# Binder contacts along the hydrophobic loops of a Trm112 family protein

The binder covered a mostly hydrophobic surface of a Trm112 family protein from Pseudomonadota. This surface comprised the N-terminal helix, the loop after it, and a second loop rich in isoleucine and leucine, bordered by acidic residues. All structures and binding effects described here were computed, not measured.

Target sequence: MDTKHLDMIVCPVTKSPLQHLDSERLAQMNTAIDAGGVHNHAEQSVSESLGEALVTHDGRVIYPIVDGIPILLEEESIDWNQIVE

Starting 92-residue minibinder: SEKREILRLFIKNFFKFMKRTGDPGRALEVLRKAFSDEFRQFFTEEFYTRLFEVAQEYLKKHKGDDGSFDEDDFTDEEFEEIVEALKDFIRE

Co-folded model of the target and the binder:
Amino acid sequence: MDTKHLDMIVCPVTKSPLQHLDSERLAQMNTAIDAGGVHNHAEQSVSESLGEALVTHDGRVIYPIVDGIPILLEEESIDWNQIVE
Amino acid sequence: SEKREILRLFIKNFFKFMKRTGDPGRALEVLRKAFSDEFRQFFTEEFYTRLFEVAQEYLKKHKGDDGSFDEDDFTDEEFEEIVEALKDFIRE
């Protein structure tokens, strides 16, 4: 999804604006995913590295992008706090 | 056009969400919450009704073998047929 369309969508839970997860944080998340320690909101293990993701402006709620489509489903969202440190 | 691009985006997201949830009603609810009011102004209630009908036809078409939804993305041709079917139900 290109930057032009991000202003048309919001987090469906909090209504917060969304932005692309930066490459440094994406790499941190993918490292944790590869180690097997990441679970989504539905408590399902996240097993595949993410090529892109969106995050709320507070840096807290991560939505994967799959095939160019942000998966704005709460159950598939990832809480950044499980990645931190 | 910009409206056609917005339509494509909405339809792609809707079917992706429907496929992941197995529930067209849930997919629609999420998209209505996730798209801003400015963006949603182009979609009528008739559009939503028609989209729901197309979703049911899609589910019938792809259900018969094992009930799985995991592998079936639209072909480019199927996607364009859906866009053509729905374009007349959006505002200006």

Each mutant carried substitutions in the binder and was compared with the parent sequence, meaning the best design up to that point.

## Helix 2 and its surroundings

With glutamate 5 to glutamine and valine 30 to phenylalanine, the interface was predicted to bind worse. Binder Val30 had rested against target Pro12 and Leu73, while Glu5 only grazed target His5. The mutant could not be placed reliably, so crowding by the ring remained a guess.

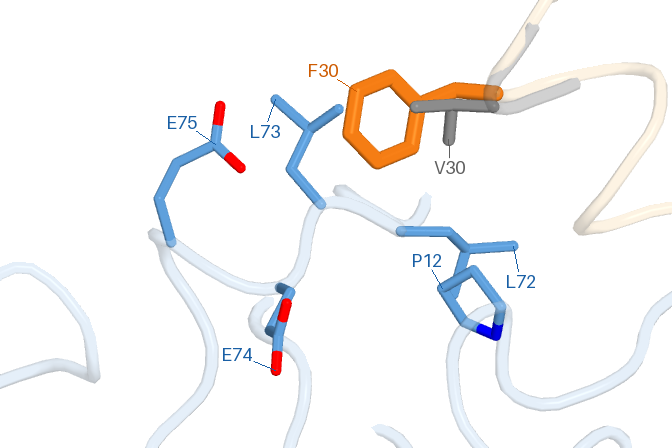
Valine 30 to phenylalanine near target Pro12 and Leu73, with the old side chain gray, the new one orange and target residues blue. The close-ups each come from a single predicted structure, whose polar contacts are dashed; some don't hold up in repeat predictions, and the text doesn't count them.

Judged against the parent sequence, valine 30 to leucine with phenylalanine 39 to tryptophan gave a looser predicted hold. Binder Trp39 still met target Met8, but Leu30 lost target Pro12. Binder Thr21 also left target Leu73, and the salt bridge from binder Arg26 to target Glu75 broke, perhaps because added bulk shifted helix 2.

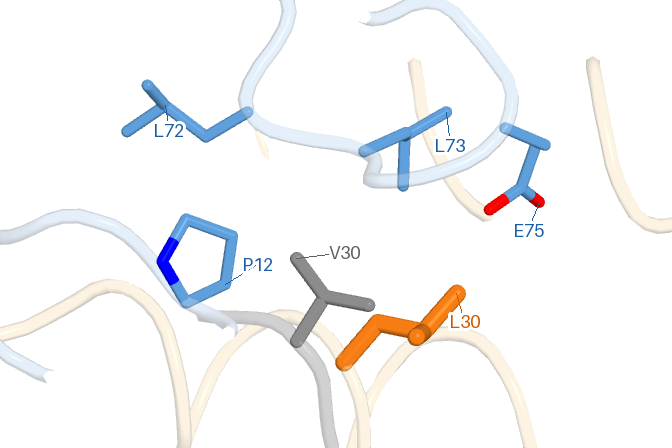
Valine 30 to leucine near target Pro12, Leu73 and Glu75.

The mutant combining alanine 34 to tyrosine and phenylalanine 39 to lysine was predicted to bind far worse. Binder Ala34 had formed a backbone hydrogen bond with target Val10, and Phe39 had covered target Met8. No dependable arrangement emerged; either bulk beside that bond or a charge against methionine could have been responsible.

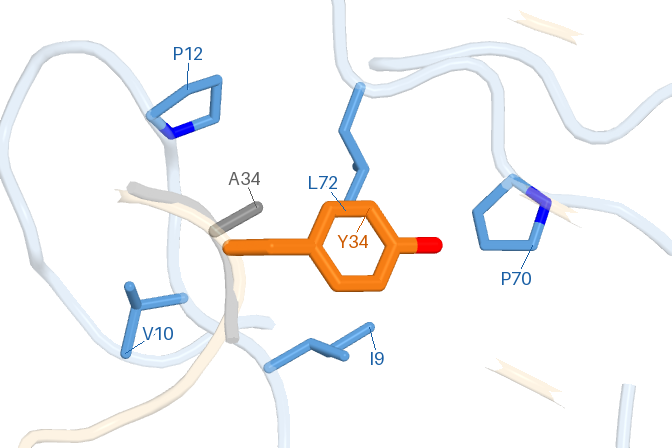
Alanine 34 to tyrosine near target Ile9, Val10 and Leu72.

Following valine 30 to leucine and lysine 33 to alanine, modelled binding was weaker. Both binder positions lost target Pro12, although Ala33 kept the hydrogen bond to target Lys15 through its backbone. Binder Glu5 and Asp72 also approached target Asp2 and Asp67, respectively, bringing like charges together.

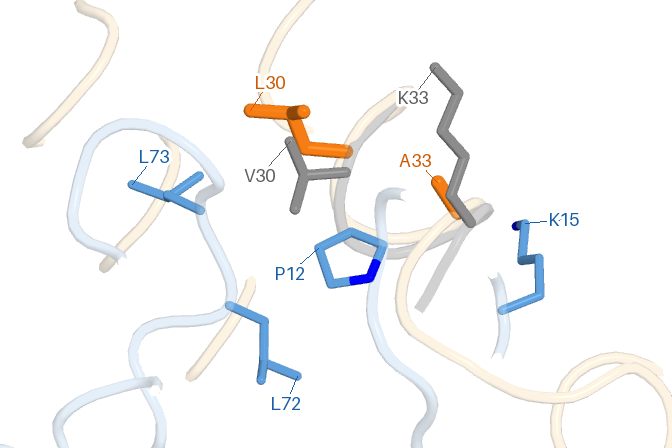
Lysine 33 to alanine and valine 30 to leucine near target Pro12, Lys15 and Leu73.

Alanine 34 to phenylalanine with phenylalanine 35 to asparagine also weakened the predicted interface. Binder Phe34 kept its backbone bond and reached target Ile9 and Leu72. However, Asn35 gave up the old ring's contact with target Ile9, and binder Val30 left target Pro12. The added packing apparently did not compensate.

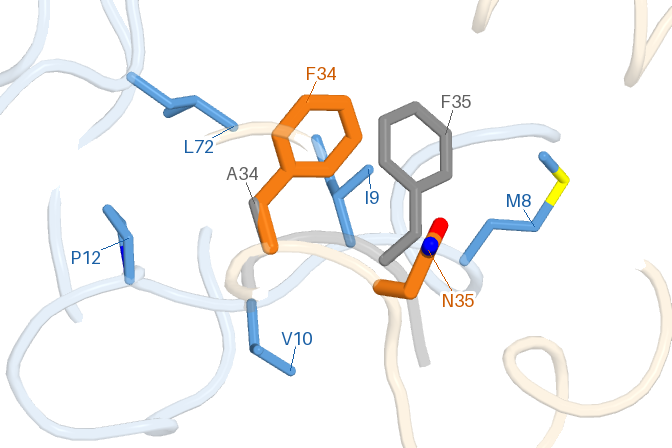
Alanine 34 to phenylalanine and phenylalanine 35 to asparagine near target Ile9, Val10 and Leu72.

## Helix 1 and the target's isoleucine-rich loop

Asparagine 13 to leucine with glutamate 53 to lysine gave a firmer predicted hold. Binder Asn13 had only skimmed target Ile69 and Pro70, whereas leucine settled against Pro70. Position 53 had no lasting target contact either way, making the hydrophobic fit the likelier, though unisolated, cause. This mutant became the parent sequence.

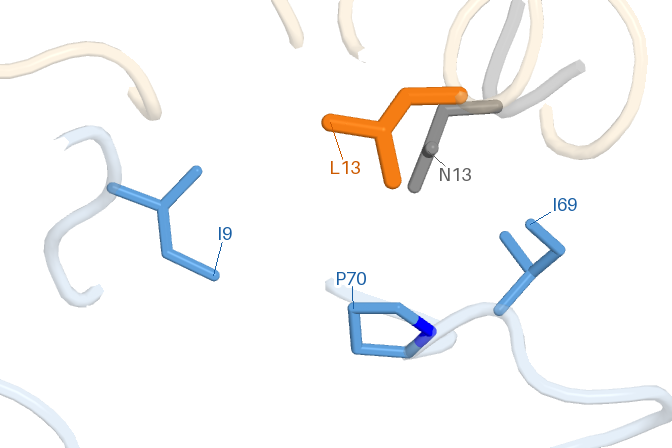
Asparagine 13 to leucine near target Ile69 and Pro70.

Next to that parent, threonine 21 to asparagine with valine 30 to phenylalanine was predicted to bind far worse. Binder Asn21 lost threonine's contact with target Leu73, and Phe30 touched Leu73 but not target Pro12. Every mutant with a larger residue 30 had fared worse, suggesting limited room, although each carried another substitution.

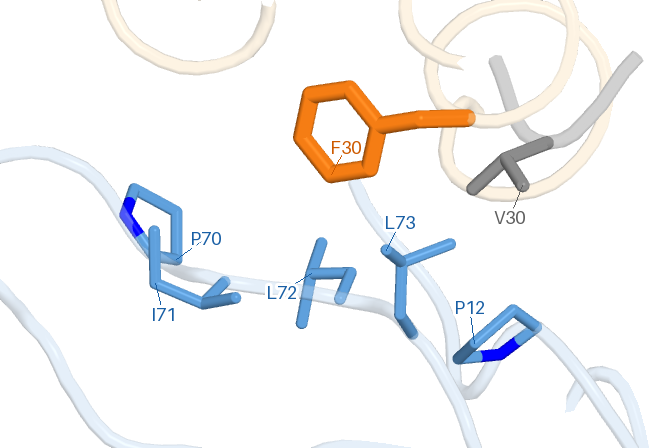
Valine 30 to phenylalanine near target Pro12, Leu72 and Leu73.

After lysine 16 to tyrosine and arginine 20 to methionine, computed binding was much weaker. Both new side chains still touched target Ile71, but the salt bridges from binder position 16 to target Asp67 and from position 20 to target Glu76 vanished. Binder Thr21 and Val30 lost contacts too, so the cause could not be assigned.

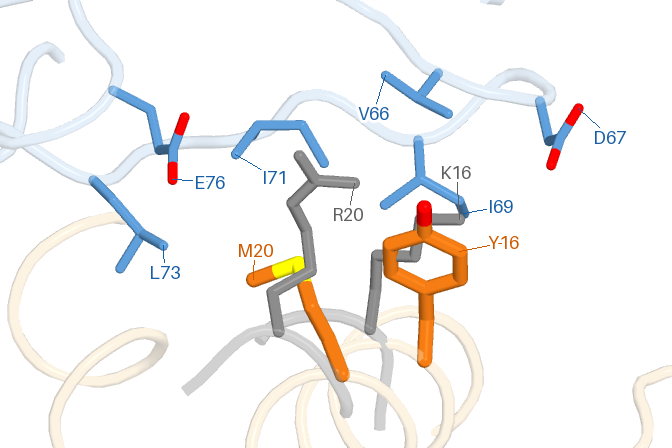
Lysine 16 to tyrosine and arginine 20 to methionine near target Asp67, Ile71 and Glu76.

For leucine 13 to lysine with lysine 16 to asparagine, the predicted interface was far worse, and the binder's placement was uncertain. Binder Leu13 had contacted target Pro70, and Lys16 had lain along target Val66, Ile69 and Ile71. A charge and a short amide plausibly suited this greasy stretch poorly.

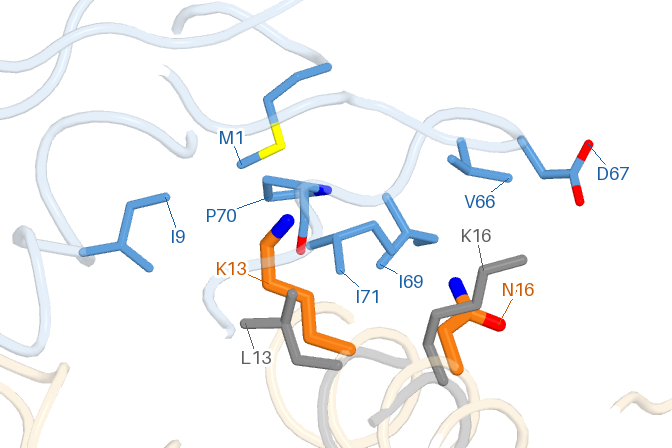
Lysine 16 to asparagine and leucine 13 to lysine, laid onto the earlier design's pose near target Ile69, Pro70 and Ile71.

## The rim and the face of helix 1

Arginine 26 to lysine with lysine 33 to leucine left the predicted hold about as firm as before. Binder Lys26 preserved the salt bridge to target Glu75. Leu33 retained both the contact with target Pro12 and the backbone bond to target Lys15, suggesting that the old lysine's carbon chain mattered more than its charge.

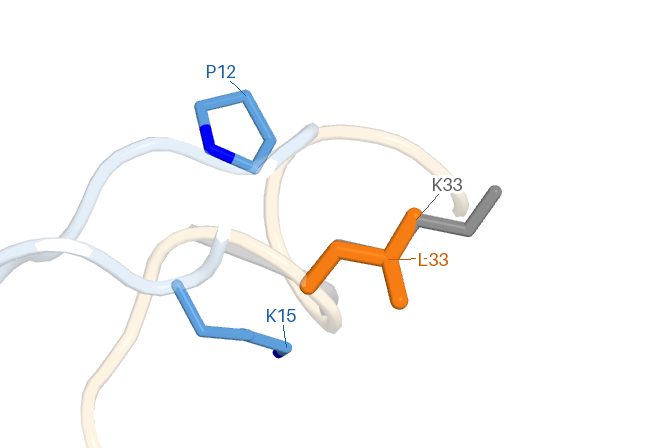
Lysine 33 to leucine near target Pro12 and Lys15.

The mutant with lysine 12 to glycine and arginine 26 to lysine was predicted to bind worse. The bridge to target Glu75 survived, but binder Gly12 lost target Ile69, and binder Lys16 lost target Val66, Asp67 and Ile71. Glycine, which lacks a side chain and destabilizes helices, was the likelier cause.

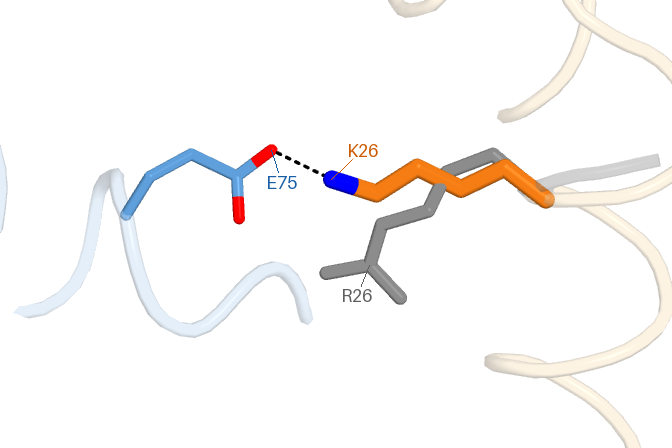
Arginine 26 to lysine near target Glu75.

Following glutamate 5 to glutamine and leucine 9 to isoleucine, modelled binding was about as strong as before. Binder Ile9 met target Met1, His5 and Met8, just as leucine had. Position 5 lost only a glancing touch on target Lys4 and seemed unimportant.

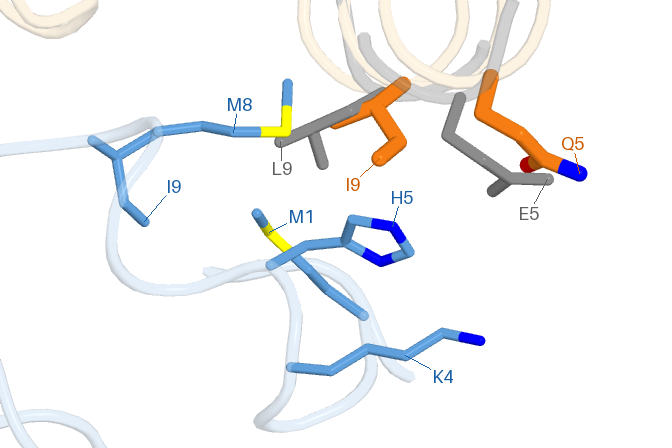
Leucine 9 to isoleucine and glutamate 5 to glutamine near target Lys4, His5 and Met8.

Leucine 13 to methionine with arginine 26 to lysine made little difference to the predicted interface. Binder Met13 traded target Pro70 for Ile9, Ile69 and Leu72, while Lys26 again paired with target Glu75. Either hydrophobic side chain appeared to serve at position 13.

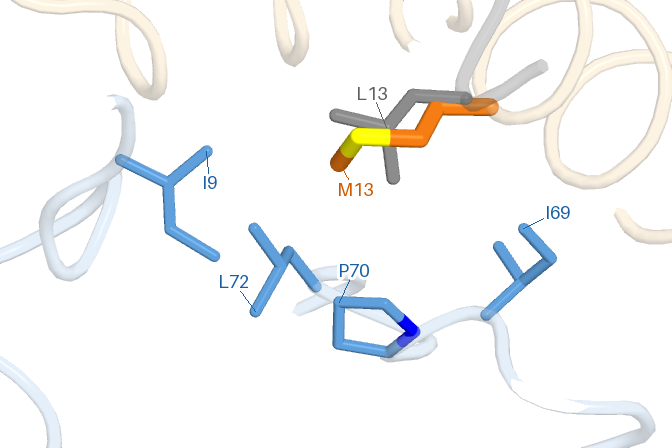
Leucine 13 to methionine near target Ile9, Ile69, Pro70 and Leu72.

## Around target Met8 and Ile71

Lysine 16 to valine with phenylalanine 35 to methionine tightened the predicted hold. Binder Val16 kept only target Ile69, so the bridge to target Asp67 was evidently dispensable. Met35 only brushed target Met8, where phenylalanine had rested, but binder Phe10 gained target Met8 and Ile9, and binder Ser36 added a hydrogen bond to Met8's backbone. The pair may have allowed closer seating, and was carried forward.

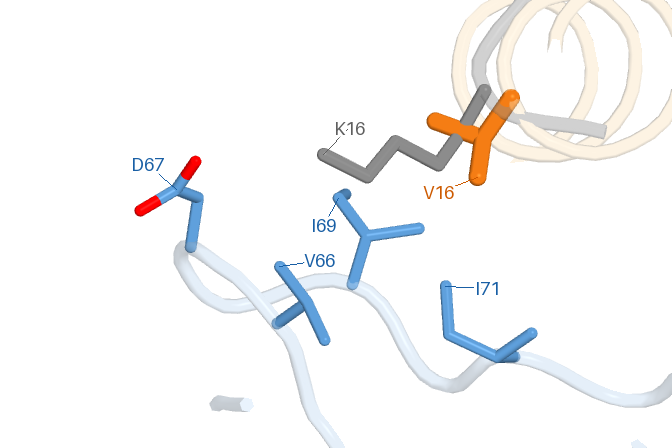
Lysine 16 to valine near target Asp67, Ile69 and Ile71.

Compared with this parent sequence, leucine 9 to phenylalanine with phenylalanine 17 to tyrosine was predicted to bind better. Binder Phe9 exchanged target Met1 for Ile9 while keeping His5 and Met8. Binder Tyr17 preserved the ring's packing against target Ile71, Leu72 and Leu73 and added hydrogen bonds to the backbone of target Pro70 and Leu72. Either substitution could have helped, and both were kept.

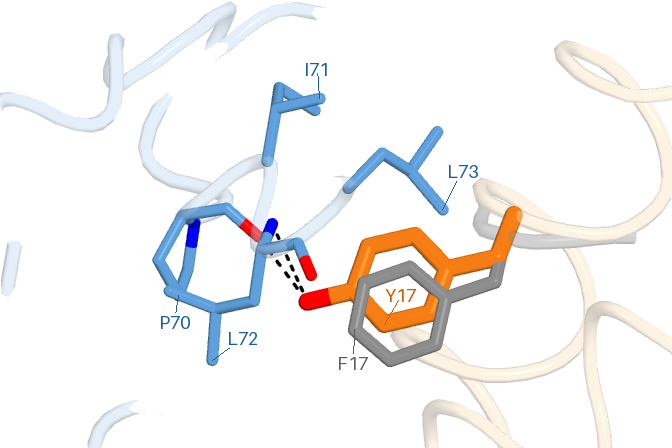
Phenylalanine 17 to tyrosine near target Pro70, Ile71, Leu72 and Leu73.

After arginine 26 to lysine and phenylalanine 39 to tyrosine, computed binding was essentially unchanged, and the parent sequence stood. The bridge to target Glu75 persisted, and binder Tyr39 covered target Asp7 and Met8 as phenylalanine had, its hydroxyl apparently adding little.

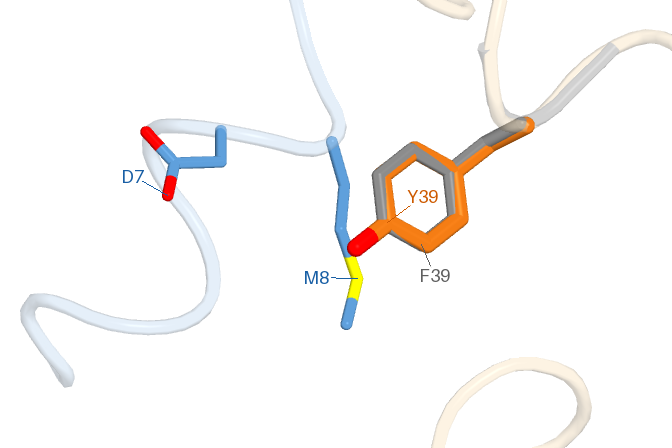
Phenylalanine 39 to tyrosine near target Asp7 and Met8.

## The whole interface

The best design was predicted to bind far better than the start, with a confidently modelled interface. Its new residues were Phe9, Leu13, Val16, Tyr17, Met35 and Lys53.

Final sequence: SEKREILRFFIKLFFVYMKRTGDPGRALEVLRKAMSDEFRQFFTEEFYTRLFKVAQEYLKKHKGDDGSFDEDDFTDEEFEEIVEALKDFIRE

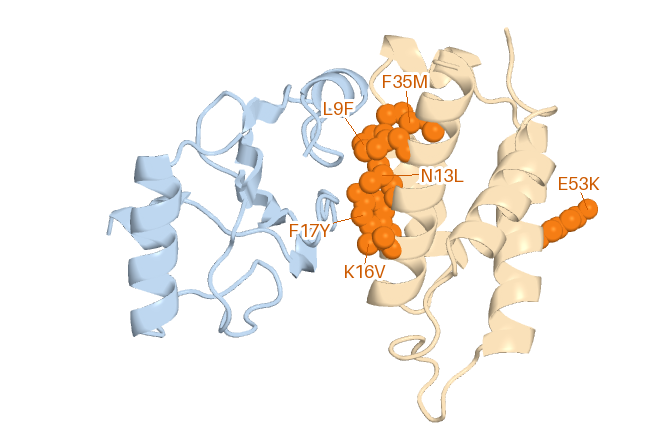
The final complex, with the target pale blue, the binder pale orange and side chains that differ from the start as orange spheres.

The predictions favored hydrophobic coverage of two target patches. Around target Met8, they favored binder Ile6, Phe9 and Phe10, with phenylalanine or tyrosine at 39. Along target Ile69 to Leu73, they favored leucine or methionine at binder position 13, valine at 16, and tyrosine at 17, whose hydroxyl could reach exposed backbone.

Binder positions 33, 34 and 36 supplied backbone hydrogen bonds to target Lys15, Val10 and Met8, with lysine or leucine at 33 covering target Pro12. At the acidic rim, the favored designs kept binder Arg20 against target Glu76 and either arginine or lysine at 26 against target Glu75.

Because substitutions came in pairs, the warnings were tentative. The predictions argued against enlarging binder Val30 or Ala34, stripping the side chain at 12 or 33, and putting lysine at 13 or 39 or asparagine at 16, 21 or 35.